Side-chain preferences of a nanobody designed against a bacterial acyl carrier protein

The target, an acyl carrier protein from Pseudomonadota, has the sequence MQRESIVKVVGAVIGKVVSRDIGDASENTALFDDINLDSTSILEVLLGLEDEFRIEIDPDDLDMDSFRTIGSLADYVEARRPLSLGGE

The starting binder is a 122-residue nanobody (VHH) with the sequence QVQLVESGGGVVQAGGSLRLSCAASGSISRIFQMAWYRQAPGNVRRLVAAIFGNGDYTNYEDSVRGRFTISRDNAENTVSLQMNSLKPEDTAIYYCNVIYVPSGRRRLYLSWGQGTQVTVSS

Modelled complex:
């Protein structure tokens, strides 16, 4: 899956969790400062990412820097995705 | 099971200060985040402040930025909220929250405290 697609899916998961359209969001969009992501919504975001990307998130491996922006969360997902259908 | 014990609430005049404290006890291998939320009568519970990991990142609701300070103290698994320049609109029940990994488990869990009342009179 290409980077742009990963970023788009990450944004969609977050939008679903916060129940609003974040259509102008970019990789540099801050999850807490720009989107006002509720900190308890972190769990819902993680579960949504596991489902959409077919990954298992290891909490010992999870870095809070991964939750700074949409881009940093996409980096986390990209590094942990299994081999995609048809290659990466 | 993790238990959260909140303290420090009370009644204070506008302009005054309070310090809330919350201690998490139980079988915890890692704390991912601790946070304070508040709920005024007739409103939904809203984030006030959050502190992540070892304190490297904090986040505040705009209305409390510069007045409230969230911190973790040297006592493990304890989060505090220093509330200065209190206003009547800060009146609410304040809830502690933790996102953590229990010992022997491999996933994140969430627990809430019972809440502590803060009342700011004019």
């Amino acid at each position: 899956m290409q980077r742009e697609s990963i970023v788009k899916v990450v944004g969609a998961v977050i939008g679903k969790v916060v129940s609003r359209d974040i259509g102008d969001a970019s990789e540099n969009t801050a999850l807490f400062d720009d989107i006002n992501l509720d900190s308890t919504s972190i769990l819902e975001v993680l579960l949504g990412l596991e489902d959409e990307f077919r990954i298992e998130i290891d909490p010992d491996d999870l870095d809070m820097d991964s939750f700074r922006t949409i881009g940093s969360l996409a980096d986390y997902v990209e590094a942990r995705r299994p081999l995609s259908l048809g290659g990466e | 099971q993790v238990q959260l014990v909140e303290s420090g609430g009370g009644v204070v005049q506008a302009g005054g200060s309070l310090r809330l404290s919350c201690a998490a006890s139980g079988s915890i291998s890692r704390i991912f985040q601790m946070a304070w939320y508040r709920q005024a009568p007739g409103n939904v519970r809203r984030l006030v402040a959050a502190i992540f990991g070892n304190g490297d990142y904090t986040n505040y609701e705009d209305s409390v930025r510069g007045r409230f300070t969230i911190s973790r103290d040297n006592a493990e698994n304890t989060v505090s909220l220093q509330m200065n320049s209190l206003k009547p609109e800060d009146t609410a029940i304040y809830y502690c929250n933790v996102i953590y990994v229990p010992s022997g488990r491999r996933r994140l869990y969430l627990s809430w405290g019972q809440g502590t009342q803060v009342t700011v009179s004019s």

The site comprises target residues F32, D33, S39, T40, I42, L43, L47, E50, M64 and D65 in helices, and D38, E56, I57, D58, P59, D60, L62 and R68 in loops. Numbering is sequential along each chain and follows no antibody scheme. Every structure and every effect on binding described here comes from computation, not experiment. Substitutions are always in the binder, and each candidate is built on and compared with the running best. That is initially the starting design, which cannot be placed on the target with confidence.

(1) The first candidate combines F32W in CDR1 with R106Y/L110I in CDR3; without a reliable pose, the original residues have no assignable partners. Following these substitutions, the complex is predicted to be less stable. The candidate is also unplaced, so contacts cannot explain the result, and the starting design is kept.

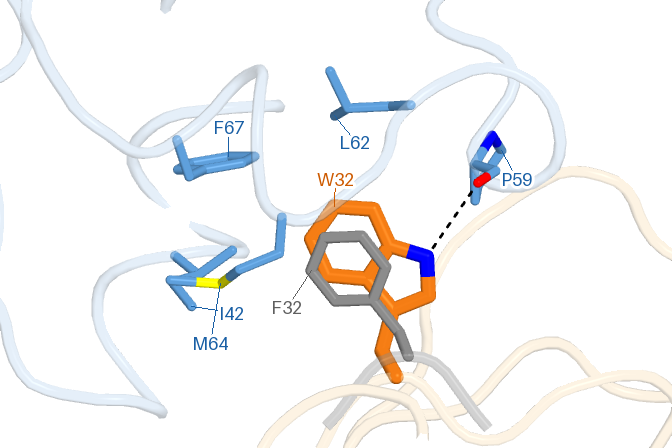
F32W near target I42, P59, L62, M64 and F67, with the old side chain gray, the new one orange and target residues blue. Each close-up shows one of several predicted models, with close polar atoms joined by dashes; the text counts only contacts that most of the models share.

(2) R30Y/R106T removes one arginine from CDR1 and another from CDR3, neither with a defined contact. The modelled complex is likely looser than with the running best, and the pair is dropped. No dependable pose emerges. Losing two positive charges may be unfavorable against an acidic site, but this is conjecture.

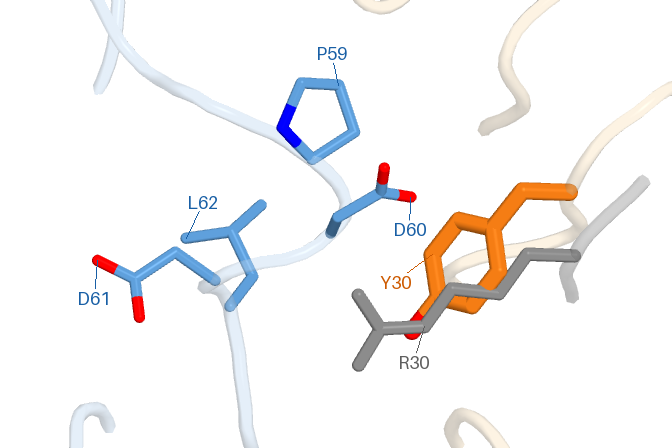
R30Y beside target P59, D60, D61 and L62.

(3) L110Y, alone, puts an aromatic ring in place of a CDR3 leucine whose partners are undefined. The change decreases the binder's predicted affinity and is not retained. The binding mode remains uncertain and offers no explanation.

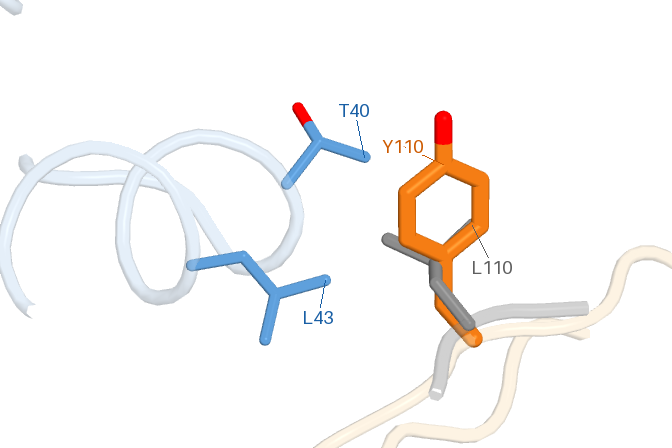
L110Y with target T40 and L43.

(4) Q33I exchanges a polar CDR1 glutamine, likewise without assignable contacts, for a branched hydrocarbon. Q33I appears beneficial to predicted binding and enters the running best. A credible pose now forms, with binder I33 resting against target S39. Isoleucine probably suits this position because it can be buried without leaving an amide short of hydrogen-bond partners.

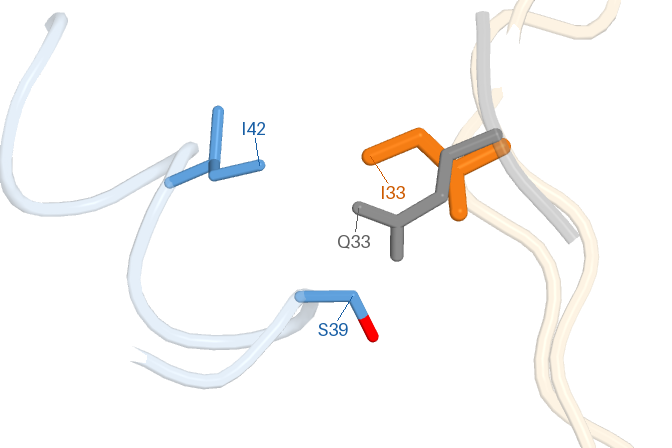
Q33I next to target S39 and I42.

(5) S29Y enlarges a CDR1 serine that makes no persistent contact with the target. Computed binding strength seems higher than for the running best, and the substitution is carried forward. The tyrosine lies against target D60 and hydrogen-bonds to it. Its length plausibly brings a hydroxyl to a carboxylate that serine cannot reach.

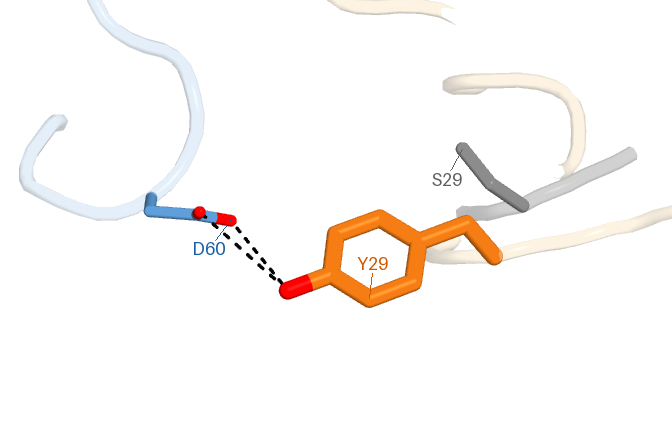
S29Y and target D60.

(6) F52W/N54S alters CDR2, where binder F52 sits against target F32, I42 and M64, and binder N54 has no lasting partner. Following these substitutions, the modelled complex is about equally stable, so the running best stands. Binder W52 keeps those contacts and adds target F67, binder Y57 meets target M64, and S54 is unengaged. However, binder F32, I33 and Y37 lose interactions with target M64, I42 and D38, respectively. Gains and losses may simply cancel.

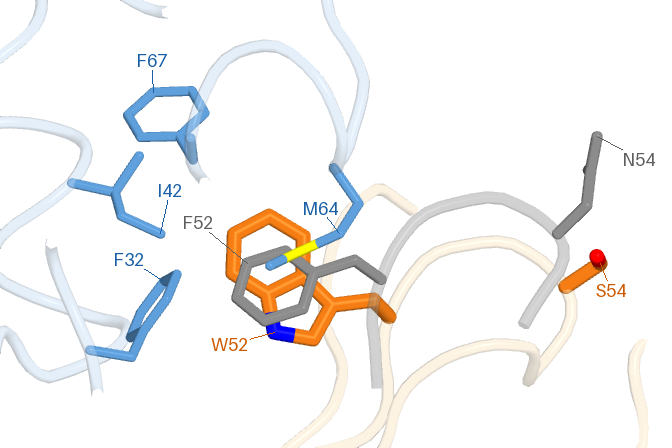
F52W/N54S with target F32, I42, M64 and F67.

(7) F52W/L110H pairs the same replacement of binder F52 with a change to L110, which covers target T40 and L43. The predicted complex is likely looser than with the running best, and neither substitution is kept. The tryptophan reaches target F67 but leaves I42, and the histidine retains only target L43. Binder I99 gains target S39, whereas the hydrogen bond from binder Y37 to target D38 and the salt bridge from binder R106 to target D60 disappear. Since F52W is tolerated in candidate 6, the more polar histidine is the likelier cause, though it is not tested alone.

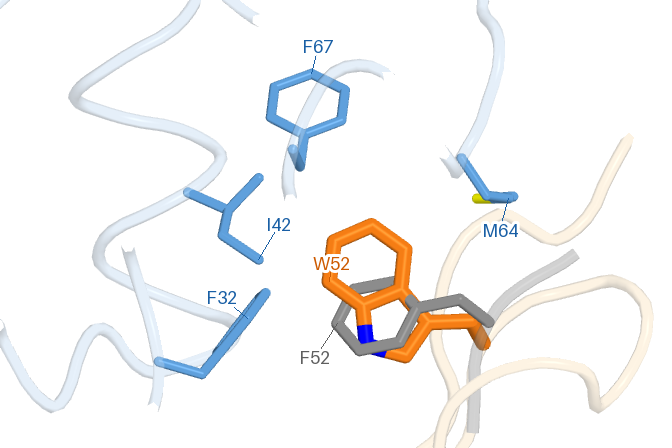
F52W among target F32, I42, M64 and F67.

(8) R30K/N54S/I99L spans all three CDRs. Beforehand, binder R30 hydrogen-bonds to the backbone of target P59, binder N54 is unengaged, and binder I99 only grazes target S39, T40 and L43. Together, the changes increase predicted affinity, and all three join the running best. The lysine bonds to the backbone of both target P59 and L62, the leucine settles against target L43, and the serine has no steady partner. Binder N97 and L110 both gain target S39, while binder Y37 releases target T40 and binder N59 leaves target F32. The extra backbone bond and closer hydrophobic fit are plausible causes, but their shares cannot be separated.

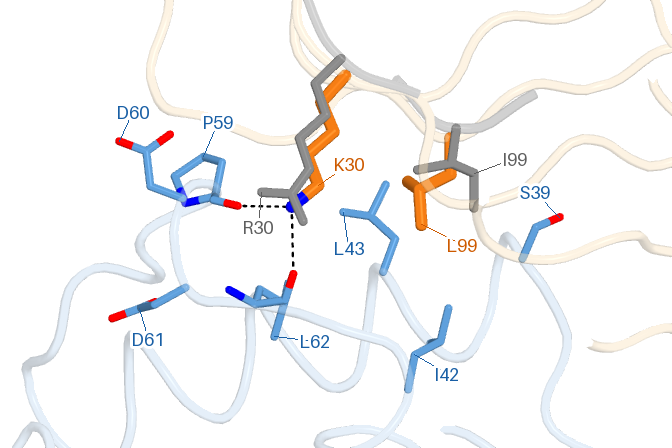
R30K/I99L with target S39, I42, L43, P59 and L62.

(9) In F32W/N59D/L108A, the outgoing binder F32 contacts target L62, N59 brushes target F32, and L108 lies on target L43. The combination appears detrimental to predicted binding and is discarded. The tryptophan spreads over target L46, P59, L62 and M64, but the alanine scarcely reaches target L43 and the aspartate sits near the like charge of target D33. Binder Y37 regains target T40, while the links from binder K30 to target L62 and from binder N97 and L110 to target S39 are lost. Repulsion, lost packing or crowding by the larger ring could each contribute.

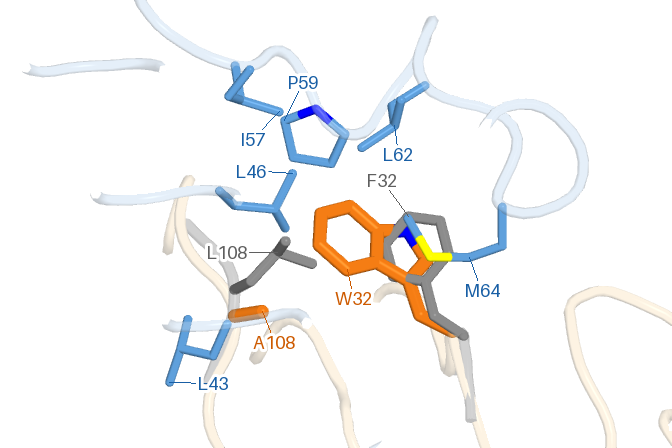
F32W/L108A with target L43, L46, P59, L62 and M64.

(10) F32L/L108P revisits the binder residues that contact target L62 and L43, respectively. Predicted binding strength seems higher than for the running best, and both substitutions are adopted. The leucine touches target L62 and M64, and the proline target L43 and I57. Binder Y29 also gains target P59 and binder R107 gains target L47, although binder R106 loses its salt bridges to target D58 and D60. Broader nonpolar contact seems to outweigh that loss, and proline may stiffen CDR3, but neither substitution can be credited alone.

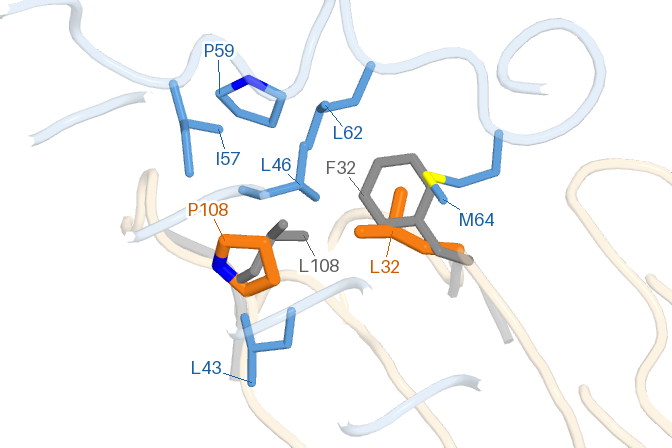
F32L/L108P with target L43, I57, L62 and M64.

(11) A35Y/S54R/L110H changes one residue in each CDR. Binder A35 is marginally in contact with target S39, binder S54 by now hydrogen-bonds to target D65, and binder L110 spans target S39, T40 and L43. Following these substitutions, the complex is predicted to be much less stable, and the running best is unchanged. The tyrosine presses against target S39 and bonds to its backbone, but binder I33 and Y37 lose interactions there, and Y37 also loses packing with target D38. The arginine fails to hold target D65 despite its opposite charge, and the histidine keeps only target T40. Crowding around target S39 probably compounds these losses.

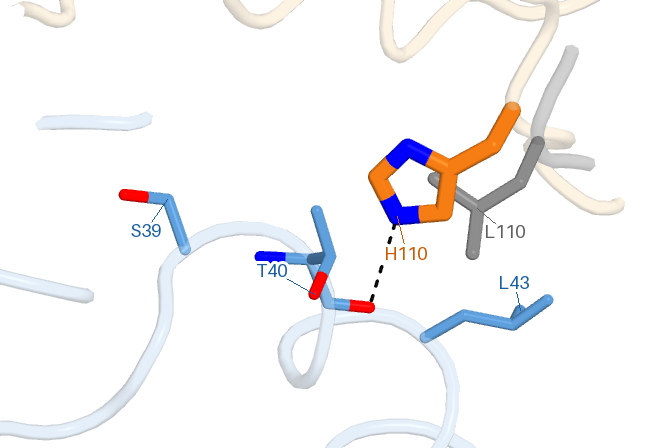
L110H beside target S39, T40 and L43.

(12) L110Y is tried again, now with the leucine seated on target S39, T40 and L43. The modelled complex is likely looser than with the running best, so leucine stays. The tyrosine keeps these partners and hydrogen-bonds to the target backbone at S39, T40, I42 and L43, and binder Y37 engages target T40. However, binder L99 shifts from target L43 to I42, binder N97 loses its bond to target S39, and binder Y29 leaves target P59. The ring apparently makes its bonds at the cost of displacing other contacts.

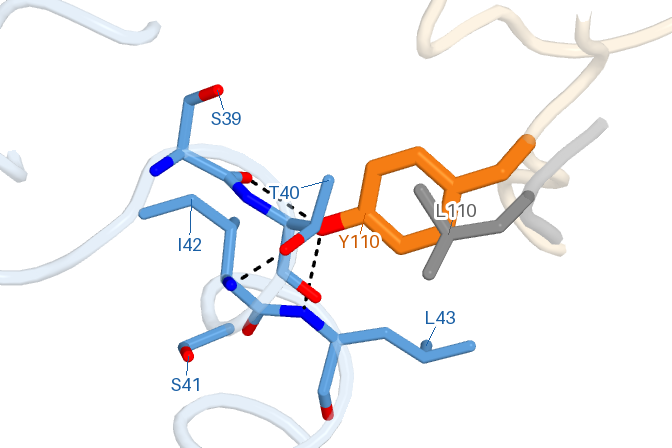
L110Y with target S39, T40, I42 and L43.

(13) Y29N/G53Y removes the CDR1 tyrosine that lies on target P59 and bonds to D60, and enlarges a CDR2 glycine that skims target M64 and D65. The pair sharply decreases predicted affinity and is rejected. The asparagine hardly reaches target D60 and the new tyrosine finds no stable partner, although binder L99 gains target I42. As in candidate 5, a short polar residue at binder position 29 seems unable to span the gap. Replacing the glycine may also strain CDR2.

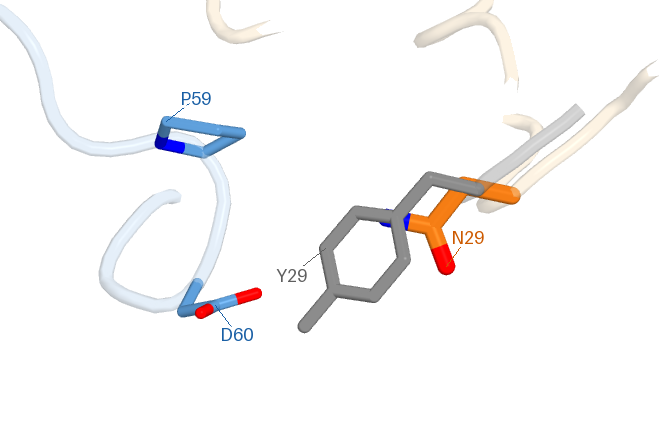
Y29N near target P59 and D60.

(14) L110V shortens the side chain covering target S39, T40 and L43. It appears essentially inconsequential for predicted binding, and the running best retains leucine. Valine gives up target S39 but holds T40 and L43. Set against the histidine and tyrosine variants, this suggests that a compact aliphatic group on those two residues is sufficient.

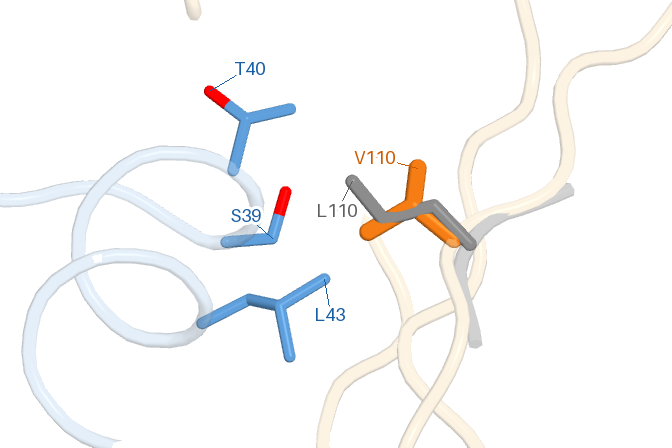
L110V with target S39, T40 and L43.

(15) L32G removes the CDR1 side chain lying against target L62 and M64. Computed binding strength seems far lower than for the running best, and the leucine is kept. Glycine makes only glancing contact with target L62 and D63. Binder P108 gains target L62 and binder Y29 leans on target D60, but binder R107 leaves target L47 and binder L110 leaves target S39. The substitution probably opens a hydrophobic cavity and may also loosen the loop.

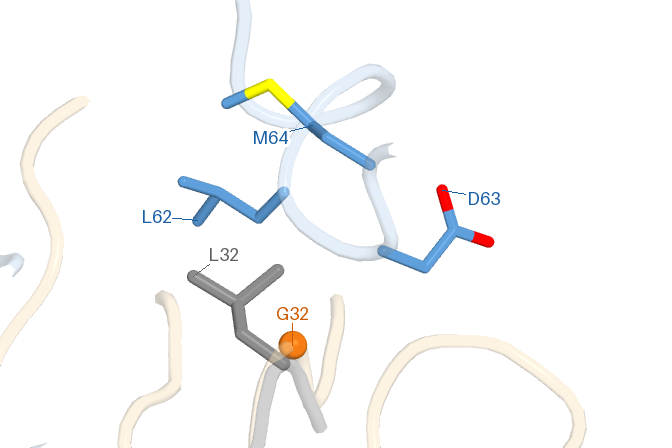
L32G with target L62, D63 and M64.

(16) V101F enlarges a CDR3 valine that rests on target P59. Following V101F, the modelled complex is less stable, and the substitution is not adopted. The ring reaches target I57, P59 and L62, binder I33 and L99 gain target I42, and binder Y29 lies against target D60. These added contacts do not explain the decline, though strain from fitting the ring is possible.

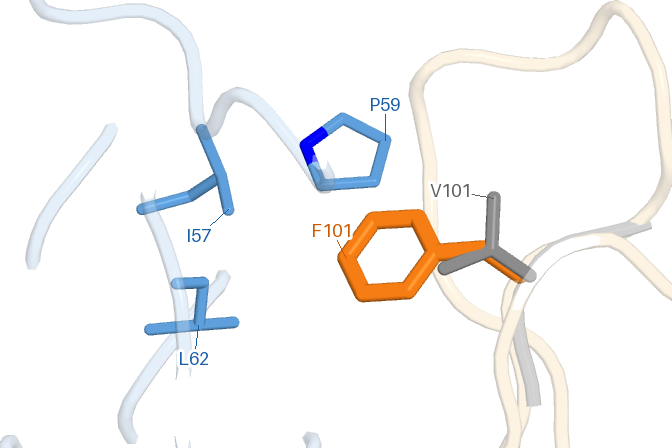
V101F with target I57, P59 and L62.

The best design overall is candidate 10, carrying S29Y/R30K/F32L/Q33I/N54S/I99L/L108P. It is predicted to bind far better than the starting design, with moderate confidence in the modelled interface. Its sequence is QVQLVESGGGVVQAGGSLRLSCAASGSIYKILIMAWYRQAPGNVRRLVAAIFGSGDYTNYEDSVRGRFTISRDNAENTVSLQMNSLKPEDTAIYYCNVLYVPSGRRRPYLSWGQGTQVTVSS

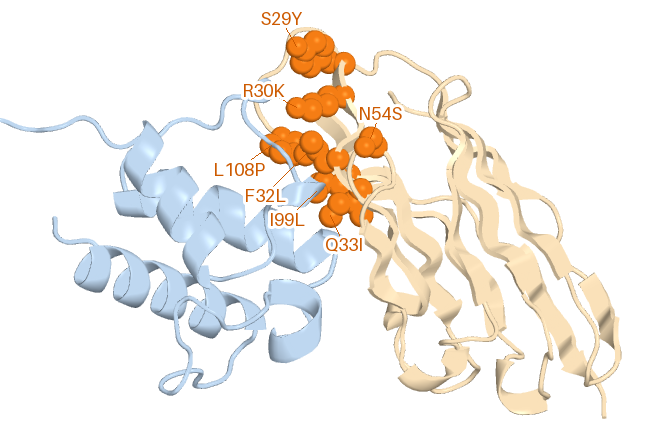
The final complex, with the target pale blue, the binder pale orange and the side chains that differ from the start as orange spheres.

The predictions favor a nonpolar core of moderately sized side chains. On the binder, this means leucine at 32 against target L62 and M64, isoleucine at 33 against target S39 and M64, and valine at 101 on target P59. Binder L99, P108 and either leucine or valine at 110 cover target L43, while an aromatic residue at binder position 52 meets target F32 and M64.

Around this core, the models favor polar groups that reach specific partners: binder Y29 to target D60, binder K30 to the target backbone at P59 and L62, and binder S54 to target D65. The unchanged binder Y37 and N97 supply hydrogen bonds around target D38 and S39, and binder R106 and R107 pair with target E56 and E50.

The predictions most directly disfavor glycine at binder position 32 and aromatic bulk at 101 or 110. With less certainty, because these changes occur only in combination, they also argue against shortening the binder at 29 or to alanine at 108, tyrosine at 35 or 53, arginine at 54, histidine at 110, and an acidic residue facing target D33. Additional contacts alone do not ensure tighter predicted binding, particularly when they displace existing ones.